Biochemist: The target is a WYL domain-containing protein: MNVYEALAEMRRLSEEDRSFSFSFMSYNPTKGTSDGIVYVRRGVLRHRETKEHNKNADLIEGYTDLETGEPRRFYQPLLMTFNGQKLILV

The starting binder is a nanobody: QWQLVESGGGLVQAGGSLRLSCTASGFTLSTFYVGWYRQTAGNEREWVAFIFRDGGAVYADSVKGRFTISRDNAKNTVYLQMNSLKPEDTAVYYCAAIRREGGRLQTYWGQGTPVTVSS

Structure prediction before any mutation:
């Protein structure tokens, strides 16, 4: 499965209120550091707000971690797994 | 016409160093996120390092502390400095330029440059 297919499926499941697991390599642009690989057991992508006009982060996806309730984000090219499947960048 | 060209690969002894270059022609690389990937025969490409448009960098655990990705926007080039090389680093190394286009993640690949690390 490639990253594009996984992102499309994550969006589809989120629209159906169905959670999924995934992992990604983290990056904090404010600190300039990574906290390593983040594993999300149950997540859904957030709907894009209509007021989000600054798209400096055109590769960012927002999600909610359903185990903590916290809104989080990841960079699309750094997505690593989806529902146990390793992803390839194509 | 867009091209990405990797260079700097070759044969090197374990413990040695190489610097790979990824130079773009026909487009401005500074508007892209850039990653290095590597591939051995019979395996899928493995992510190595990624550099953001503002210069921030992230690394796979297997290379962290040994490899450094950097960009020189004036030369339209991204580098991978590979130090303390090990035989397991033997692979074909690819750079990829990545940007969102038309609502999708678009990836442009170079041809690859082979790296062999002898024991």
């Amino acid at each position: 499965m490639n990253v594009y297919e996984a992102l499309a499926e994550m969006r589809r499941l989120s629209e159906e209120d169905r959670s999924f697991s995934f992992s990604f390599m983290s990056y904090n642009p404010t600190k300039g550091t990574s906290d390593g690989i983040v594993y999300v057991r149950r997540g859904v992508l957030r709907h894009r707000e209509t007021k989000e006009h600054n798209k400096n982060a055109d590769l960012i996806e927002g999600y909610t971690d359903l185990e903590t309730g916290e809104p989080r984000r990841f960079y699309q090219p750094l997505l690593m797994t989806f529902n146990g499947q390793k992803l390839i960048l194509v | 016409q867009w091209q990405l060209v990797e260079s700097g690969g070759g044969l090197v002894q374990a413990g040695g160093s190489l610097r790979l270059s990824c130079t773009a022609s026909g487009f401005t690389l500074s508007t892209f996120y850039v990653g290095w990937y590597r591939q051995t025969a019979g395996n899928e490409r493995e992510w190595v390092a990624f550099i953001f448009r503002d210069g921030g960098a992230v690394y796979a655990d297997s290379v962290k502390g040994r490899f450094t990705i950097s960009r020189d926007n004036a030369k339209n080039t991204v580098y991978l400095q590979m130090n303390s090389l090990k035989p397991e680093d033997t692979a074909v190394y690819y750079c990829a330029a990545i940007r969102r286009e038309g609502g999708r993640l678009q990836t442009y690949w170079g041809q690859g440059t082979p790296v062999t690390v002898s024991s």

Where do they meet?

Structural biologist: All the structures and binding effects here are computed, not measured. Numbering runs sequentially along each chain, not by an antibody scheme. The target offers a largely hydrophobic surface, including Tyr4, Met25, Tyr27, Leu59, Pro77, Leu78 and Leu89, alongside acidic Asp58. The nanobody covers it with its three CDR loops and several framework residues.

Biochemist: Call the best design so far the baseline. Does the binder mutant Phe52→Val show enhanced affinity over it?

Structural biologist: No, predicted affinity is comparable. In CDR2, valine still touches the target's Tyr27 and Tyr75 but no longer reaches Leu78. Binder Tyr33 picks up target Tyr75, perhaps compensating. The baseline keeps Phe52.

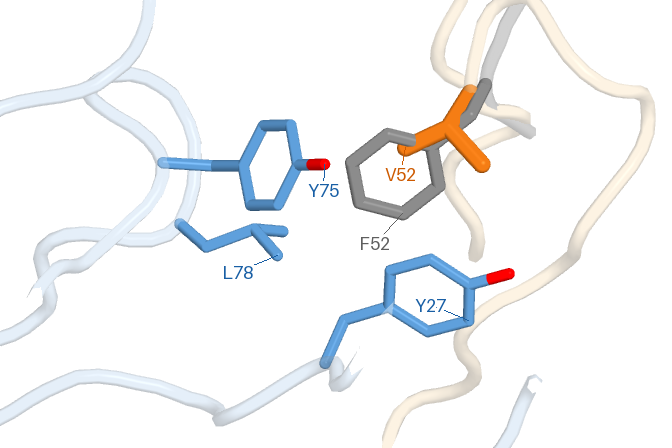
Phe52→Val near target Tyr27, Tyr75 and Leu78, with the old side chain gray, the new one orange and target residues blue. Only one of the repeated predictions is pictured each time, with dashes for its possible hydrogen bonds; the description keeps to bonds found in a majority of the models.

Biochemist: Suppose Tyr33→His and Tyr59→Leu are present. Is this a poorer binder?

Structural biologist: No, a better one by prediction, and it becomes the baseline. In CDR1, histidine preserves tyrosine's hydrogen bond to target Asp58 and contact with target Leu59, and adds Asn56. Binder Phe50 and Phe52 also reach target Leu59, perhaps because the smaller ring leaves room. Binder residue 59 only grazes target Met25 either way, but neither change is tested alone.

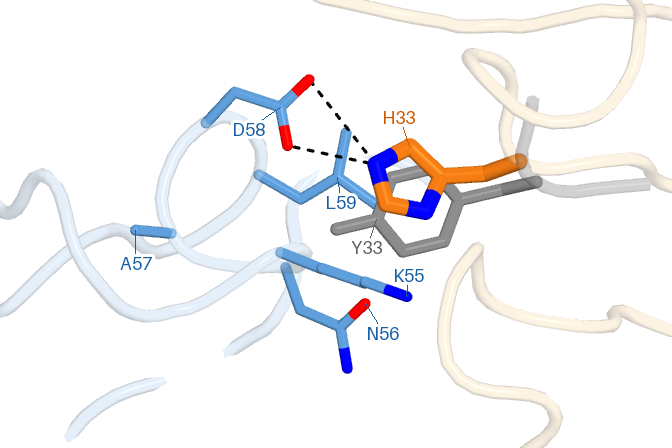
Tyr33→His beside target Asn56, Asp58 and Leu59.

Biochemist: Is His33→Trp with Arg104→Leu better, worse or the same?

Structural biologist: Far worse in the prediction, so neither stays. Tryptophan hydrogen-bonds to target Asn56 instead of Asp58, and binder Phe50 and Phe52 lose target Leu59. In CDR3, leucine touches target Tyr4 without arginine's hydrogen bond. Crowding at 33 or the missing bond could be responsible.

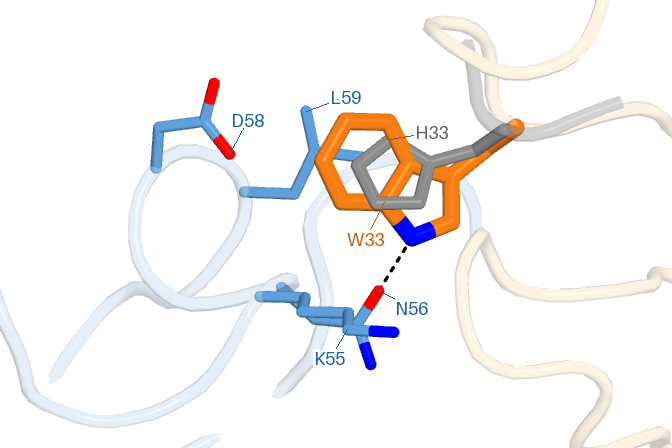
His33→Trp beside target Asn56, Asp58 and Leu59.

Biochemist: Hypothetically, would Phe50→Met with Arg100→Trp make binding worse or better?

Structural biologist: Far worse, as computed. In the baseline, Phe50 rests on the target's Leu59, Pro77 and Leu78, while Arg100 in CDR3 lies against the target's Arg48 and Asp58, making a backbone hydrogen bond to the latter. The mutant cannot be placed reliably, so its contacts are unknown.

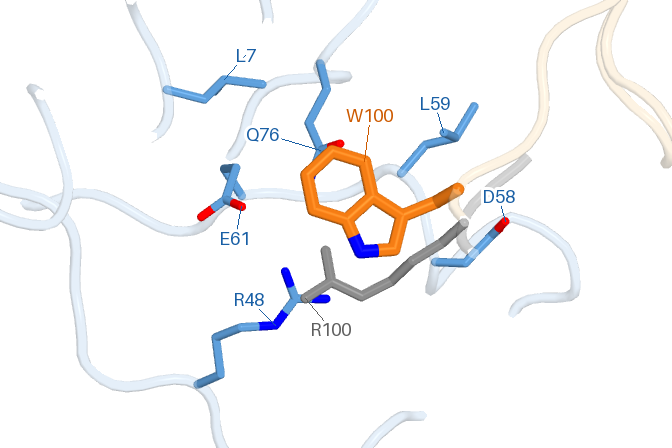
Arg100→Trp with target Arg48, Asp58, Glu61 and Gln76.

Biochemist: What would you anticipate from Gly56→Thr with Arg100→Tyr?

Structural biologist: A large predicted decline, again without a trustworthy structure. Binder Gly56 only brushes target Tyr27, though glycine may permit a particular CDR2 shape. Removing arginine's positive charge near target Arg48 might seem helpful, but that charge may also suit neighbouring Asp58.

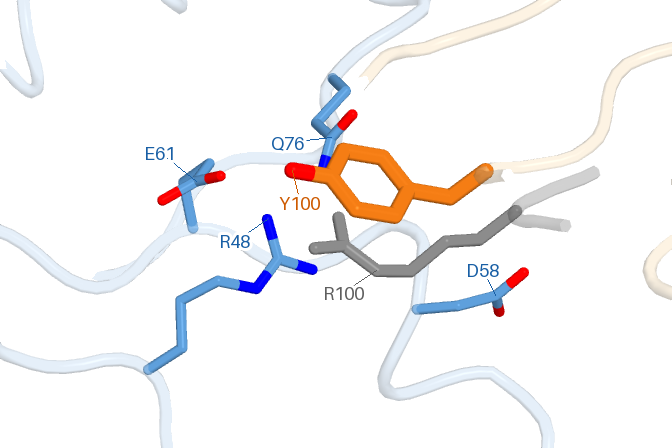
Arg100→Tyr with target Arg48, Asp58, Glu61 and Gln76.

Biochemist: How do Arg53→Trp and Asp54→Leu affect the favourability of binding?

Structural biologist: It goes down in the model. Arg53 lies against target Lys55, and Asp54 hydrogen-bonds to target Asn56. Neither replacement finds a lasting contact, suggesting that this polar target loop offers the hydrophobic pair little. The baseline stands.

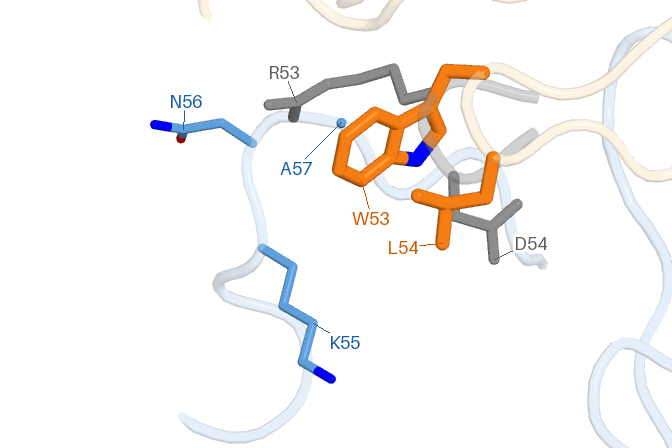
Arg53→Trp and Asp54→Leu near target Lys55, Asn56 and Ala57.

Biochemist: Does Ala57→Val with Arg104→Gly enhance affinity?

Structural biologist: No, computed affinity is comparable, and neither is kept. Binder residue 57 stays on the fringe near target Tyr27. Glycine gives up arginine's packing and hydrogen bond with target Tyr4, while binder Leu105 gains the target's Leu59 and Pro77. Arg104 thus looks dispensable, which casts suspicion on Trp33 in the earlier pair.

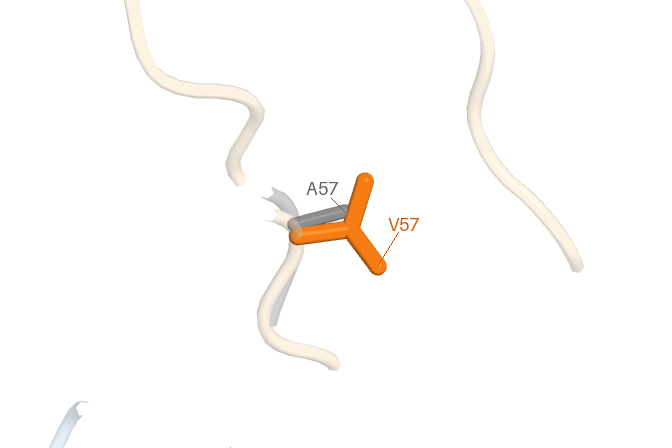
Ala57→Val, with no target residue close enough to draw.

Biochemist: Suppose Val58→Trp is present. Does the binder become poorer?

Structural biologist: Yes, much poorer by prediction. Valine in CDR2 sits against the target's Met25 and Tyr27. Tryptophan is probably too bulky there, although the mutant's placement is too uncertain to show that.

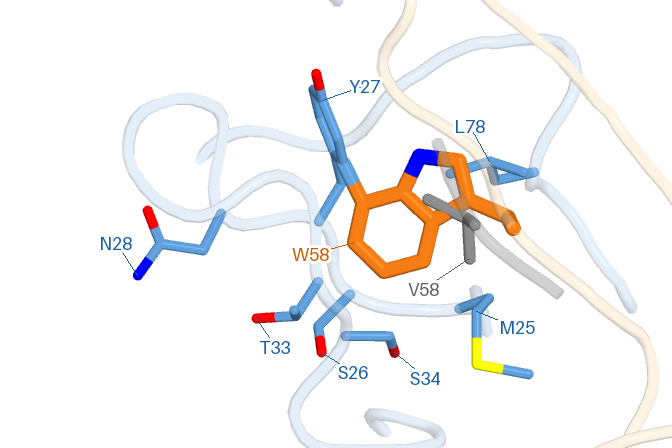
Val58→Trp among target Met25, Tyr27, Ser34 and Leu78.

Biochemist: Is Phe50→Val with Ile98→Val better, worse or the same as the baseline?

Structural biologist: Predicted binding is far worse, with no dependable arrangement of the complex. Phe50 covers the target's Leu59, Pro77 and Leu78, and Ile98 in CDR3 meets its Pro77 and Leu89. Shrinking both may leave a hollow in the hydrophobic interface.

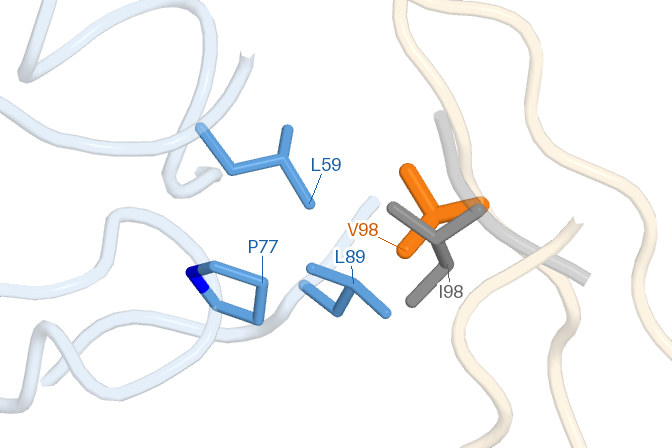
Ile98→Val near target Leu59, Pro77 and Leu89.

Biochemist: Would Thr107→Ala make binding worse or better?

Structural biologist: Neither, as modelled, so threonine stays. This CDR3 residue touches the target's Leu89 and Val90, whereas alanine keeps only Leu89. Threonine's hydroxyl and extra reach apparently contribute little.

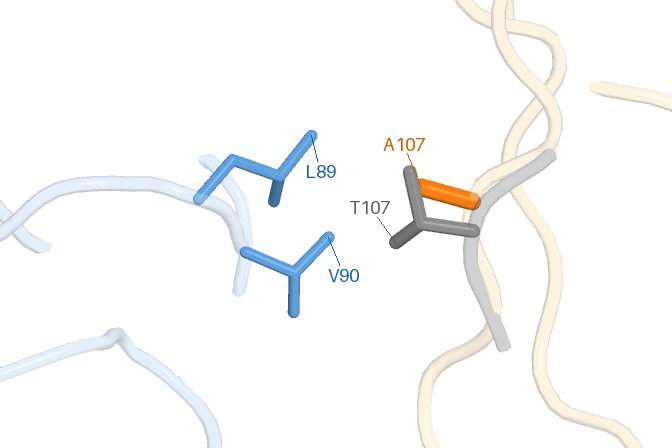
Thr107→Ala beside target Leu89 and Val90.

Biochemist: What would you anticipate from Thr107→Trp?

Structural biologist: A predicted improvement, giving a new baseline. Tryptophan retains the target's Leu89 and Val90 and extends to its Tyr4 and Pro77. Binder Leu105 also gains packing and a backbone hydrogen bond to target Tyr4. The broad ring seems to cover surface that neither threonine nor alanine can reach, so a position indifferent to trimming can still reward growth.

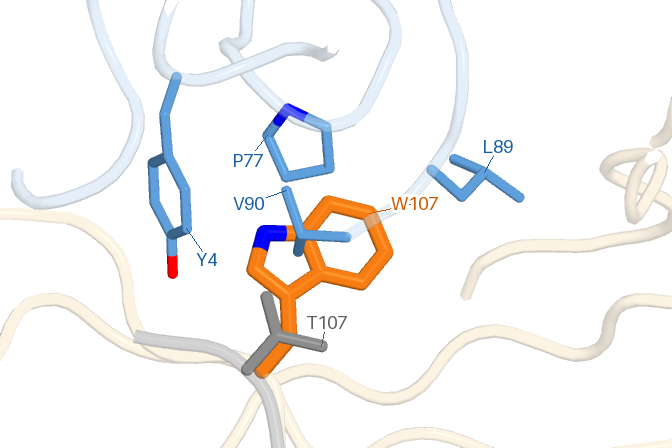
Thr107→Trp among target Tyr4, Pro77, Leu89 and Val90.

Biochemist: How is the favourability of binding affected by Arg53→Leu with Leu105→Phe?

Structural biologist: It is predicted to go up, and both join the baseline. Phenylalanine keeps leucine's contacts with the target's Leu59, Gln76 and Pro77, and adds packing against its helical Val3 and Tyr4. Leu53 still touches target Lys55 and gains a backbone hydrogen bond to target Asn56. Wider aromatic coverage is a plausible reason, but either change could contribute.

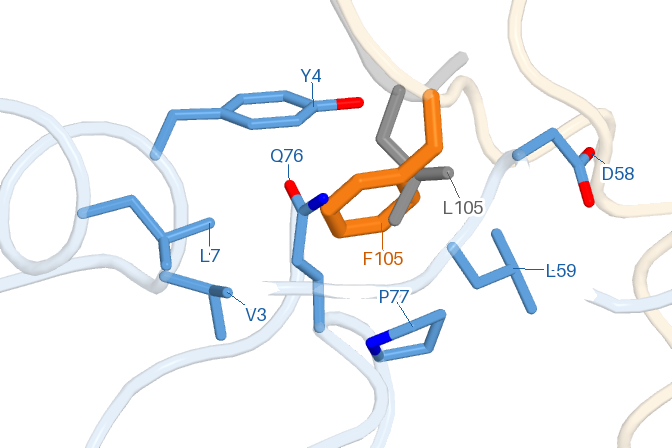
Leu105→Phe among target Val3, Tyr4, Leu59, Gln76 and Pro77.

Biochemist: Does Phe50→Trp with Ile98→Val show enhanced affinity over that baseline?

Structural biologist: No, expected affinity is greatly diminished. Tryptophan retains the target's Pro77 and Leu78 but loses its Leu59, and residue 98 makes only glancing contact before and after. Binder Val58 loses the target's Met25 and Ser34, and binder Asp54 loses its hydrogen bond to target Tyr27. The larger ring may displace CDR2, though Val98 could share the blame.

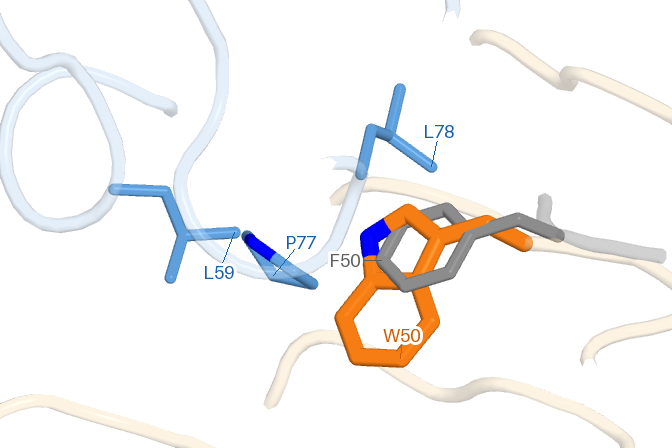
Phe50→Trp near target Leu59, Pro77 and Leu78.

Biochemist: Suppose Phe105→Leu and Trp107→Thr are present. Is the binder poorer?

Structural biologist: Yes, far poorer in the prediction. With the starting residues restored, position 105 loses the target's Val3, Leu59 and Gln76, and position 107 loses its Val3, Tyr4 and Pro77. That supports the idea that this surface favors broad rings from CDR3.

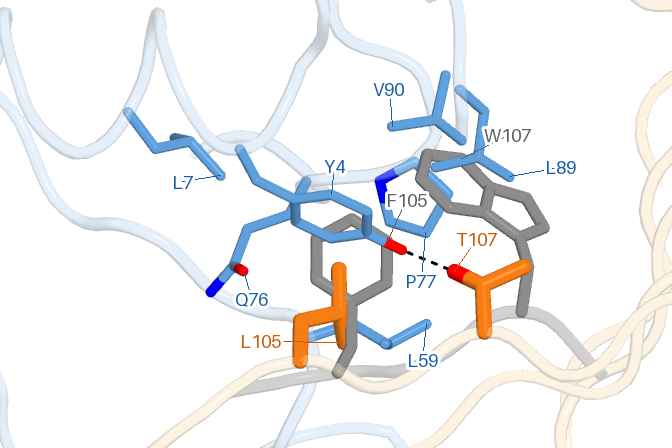
Phe105→Leu and Trp107→Thr with target Tyr4, Leu59, Pro77, Leu89 and Val90.

Biochemist: Is Gly56→Ala with Arg100→Leu better, worse or the same?

Structural biologist: Far worse as computed, and no reliable complex emerges. In the baseline, Gly56 skims target Tyr27 and Arg100 engages target Asp58. Different replacements of Arg100 all accompany steep declines, suggesting that it matters, but each comes with another change.

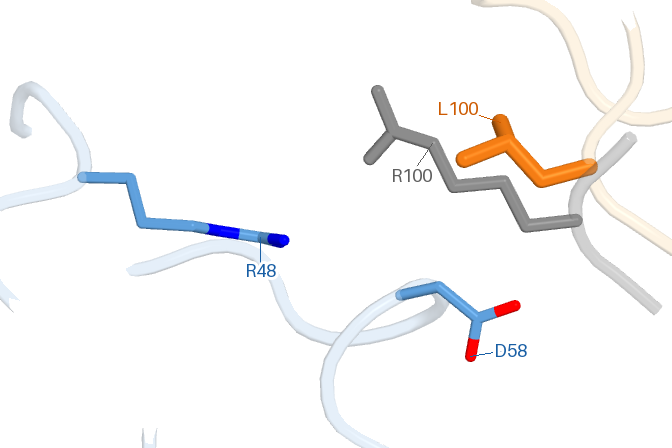
Arg100→Leu near target Arg48 and Asp58.

Biochemist: Would Ile98→Leu make binding worse or better?

Structural biologist: Worse, by prediction. Isoleucine only grazes the target's Leu59 and Pro77, whereas leucine settles against Pro77, and binder Phe52 gains target Leu59. These contacts do not explain the decline.

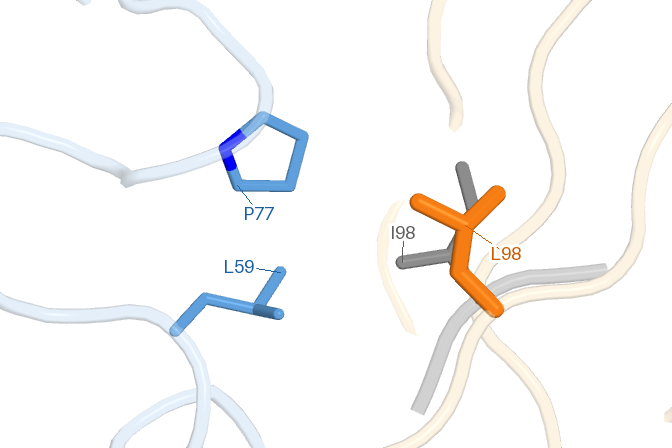
Ile98→Leu near target Leu59 and Pro77.

Biochemist: Which design is best overall?

Structural biologist: The one carrying Tyr33→His, Arg53→Leu, Tyr59→Leu, Leu105→Phe and Thr107→Trp. It is predicted to bind far better than the start, with a confidently modelled interface.

Its sequence is: QWQLVESGGGLVQAGGSLRLSCTASGFTLSTFHVGWYRQTAGNEREWVAFIFLDGGAVLADSVKGRFTISRDNAKNTVYLQMNSLKPEDTAVYYCAAIRREGGRFQWYWGQGTPVTVSS

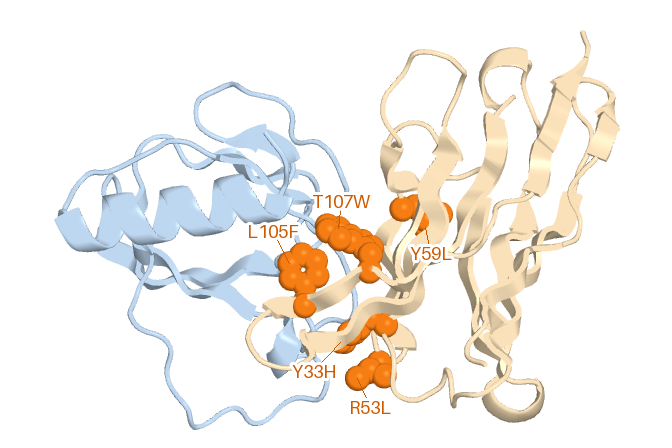
The whole final complex, target pale blue and binder pale orange, with side chains that differ from the start as orange spheres.

Biochemist: What does this target want from a binder?

Structural biologist: The predictions favor broad hydrophobic coverage around target Pro77. The clearest case is binder Trp107, spanning the target's Tyr4, Pro77, Leu89 and Val90. Phenylalanine appears to suit binder positions 105 and 50, on evidence from paired changes. Framework Tyr37, Trp47 and Trp109 extend the coverage, though their importance is untested.

Around target Asp58 and Asn56, the favored design has polar partners: His33, Asp54 and Arg100. Binder positions 57 and 104 look tolerant, and 52 accepts valine.

The predictions argue against tryptophan at binder position 58 and leucine at 98, so keep valine and isoleucine there. More tentatively, avoid tryptophan at 33, resizing Phe50, making both 53 and 54 hydrophobic, or replacing Gly56 or Arg100.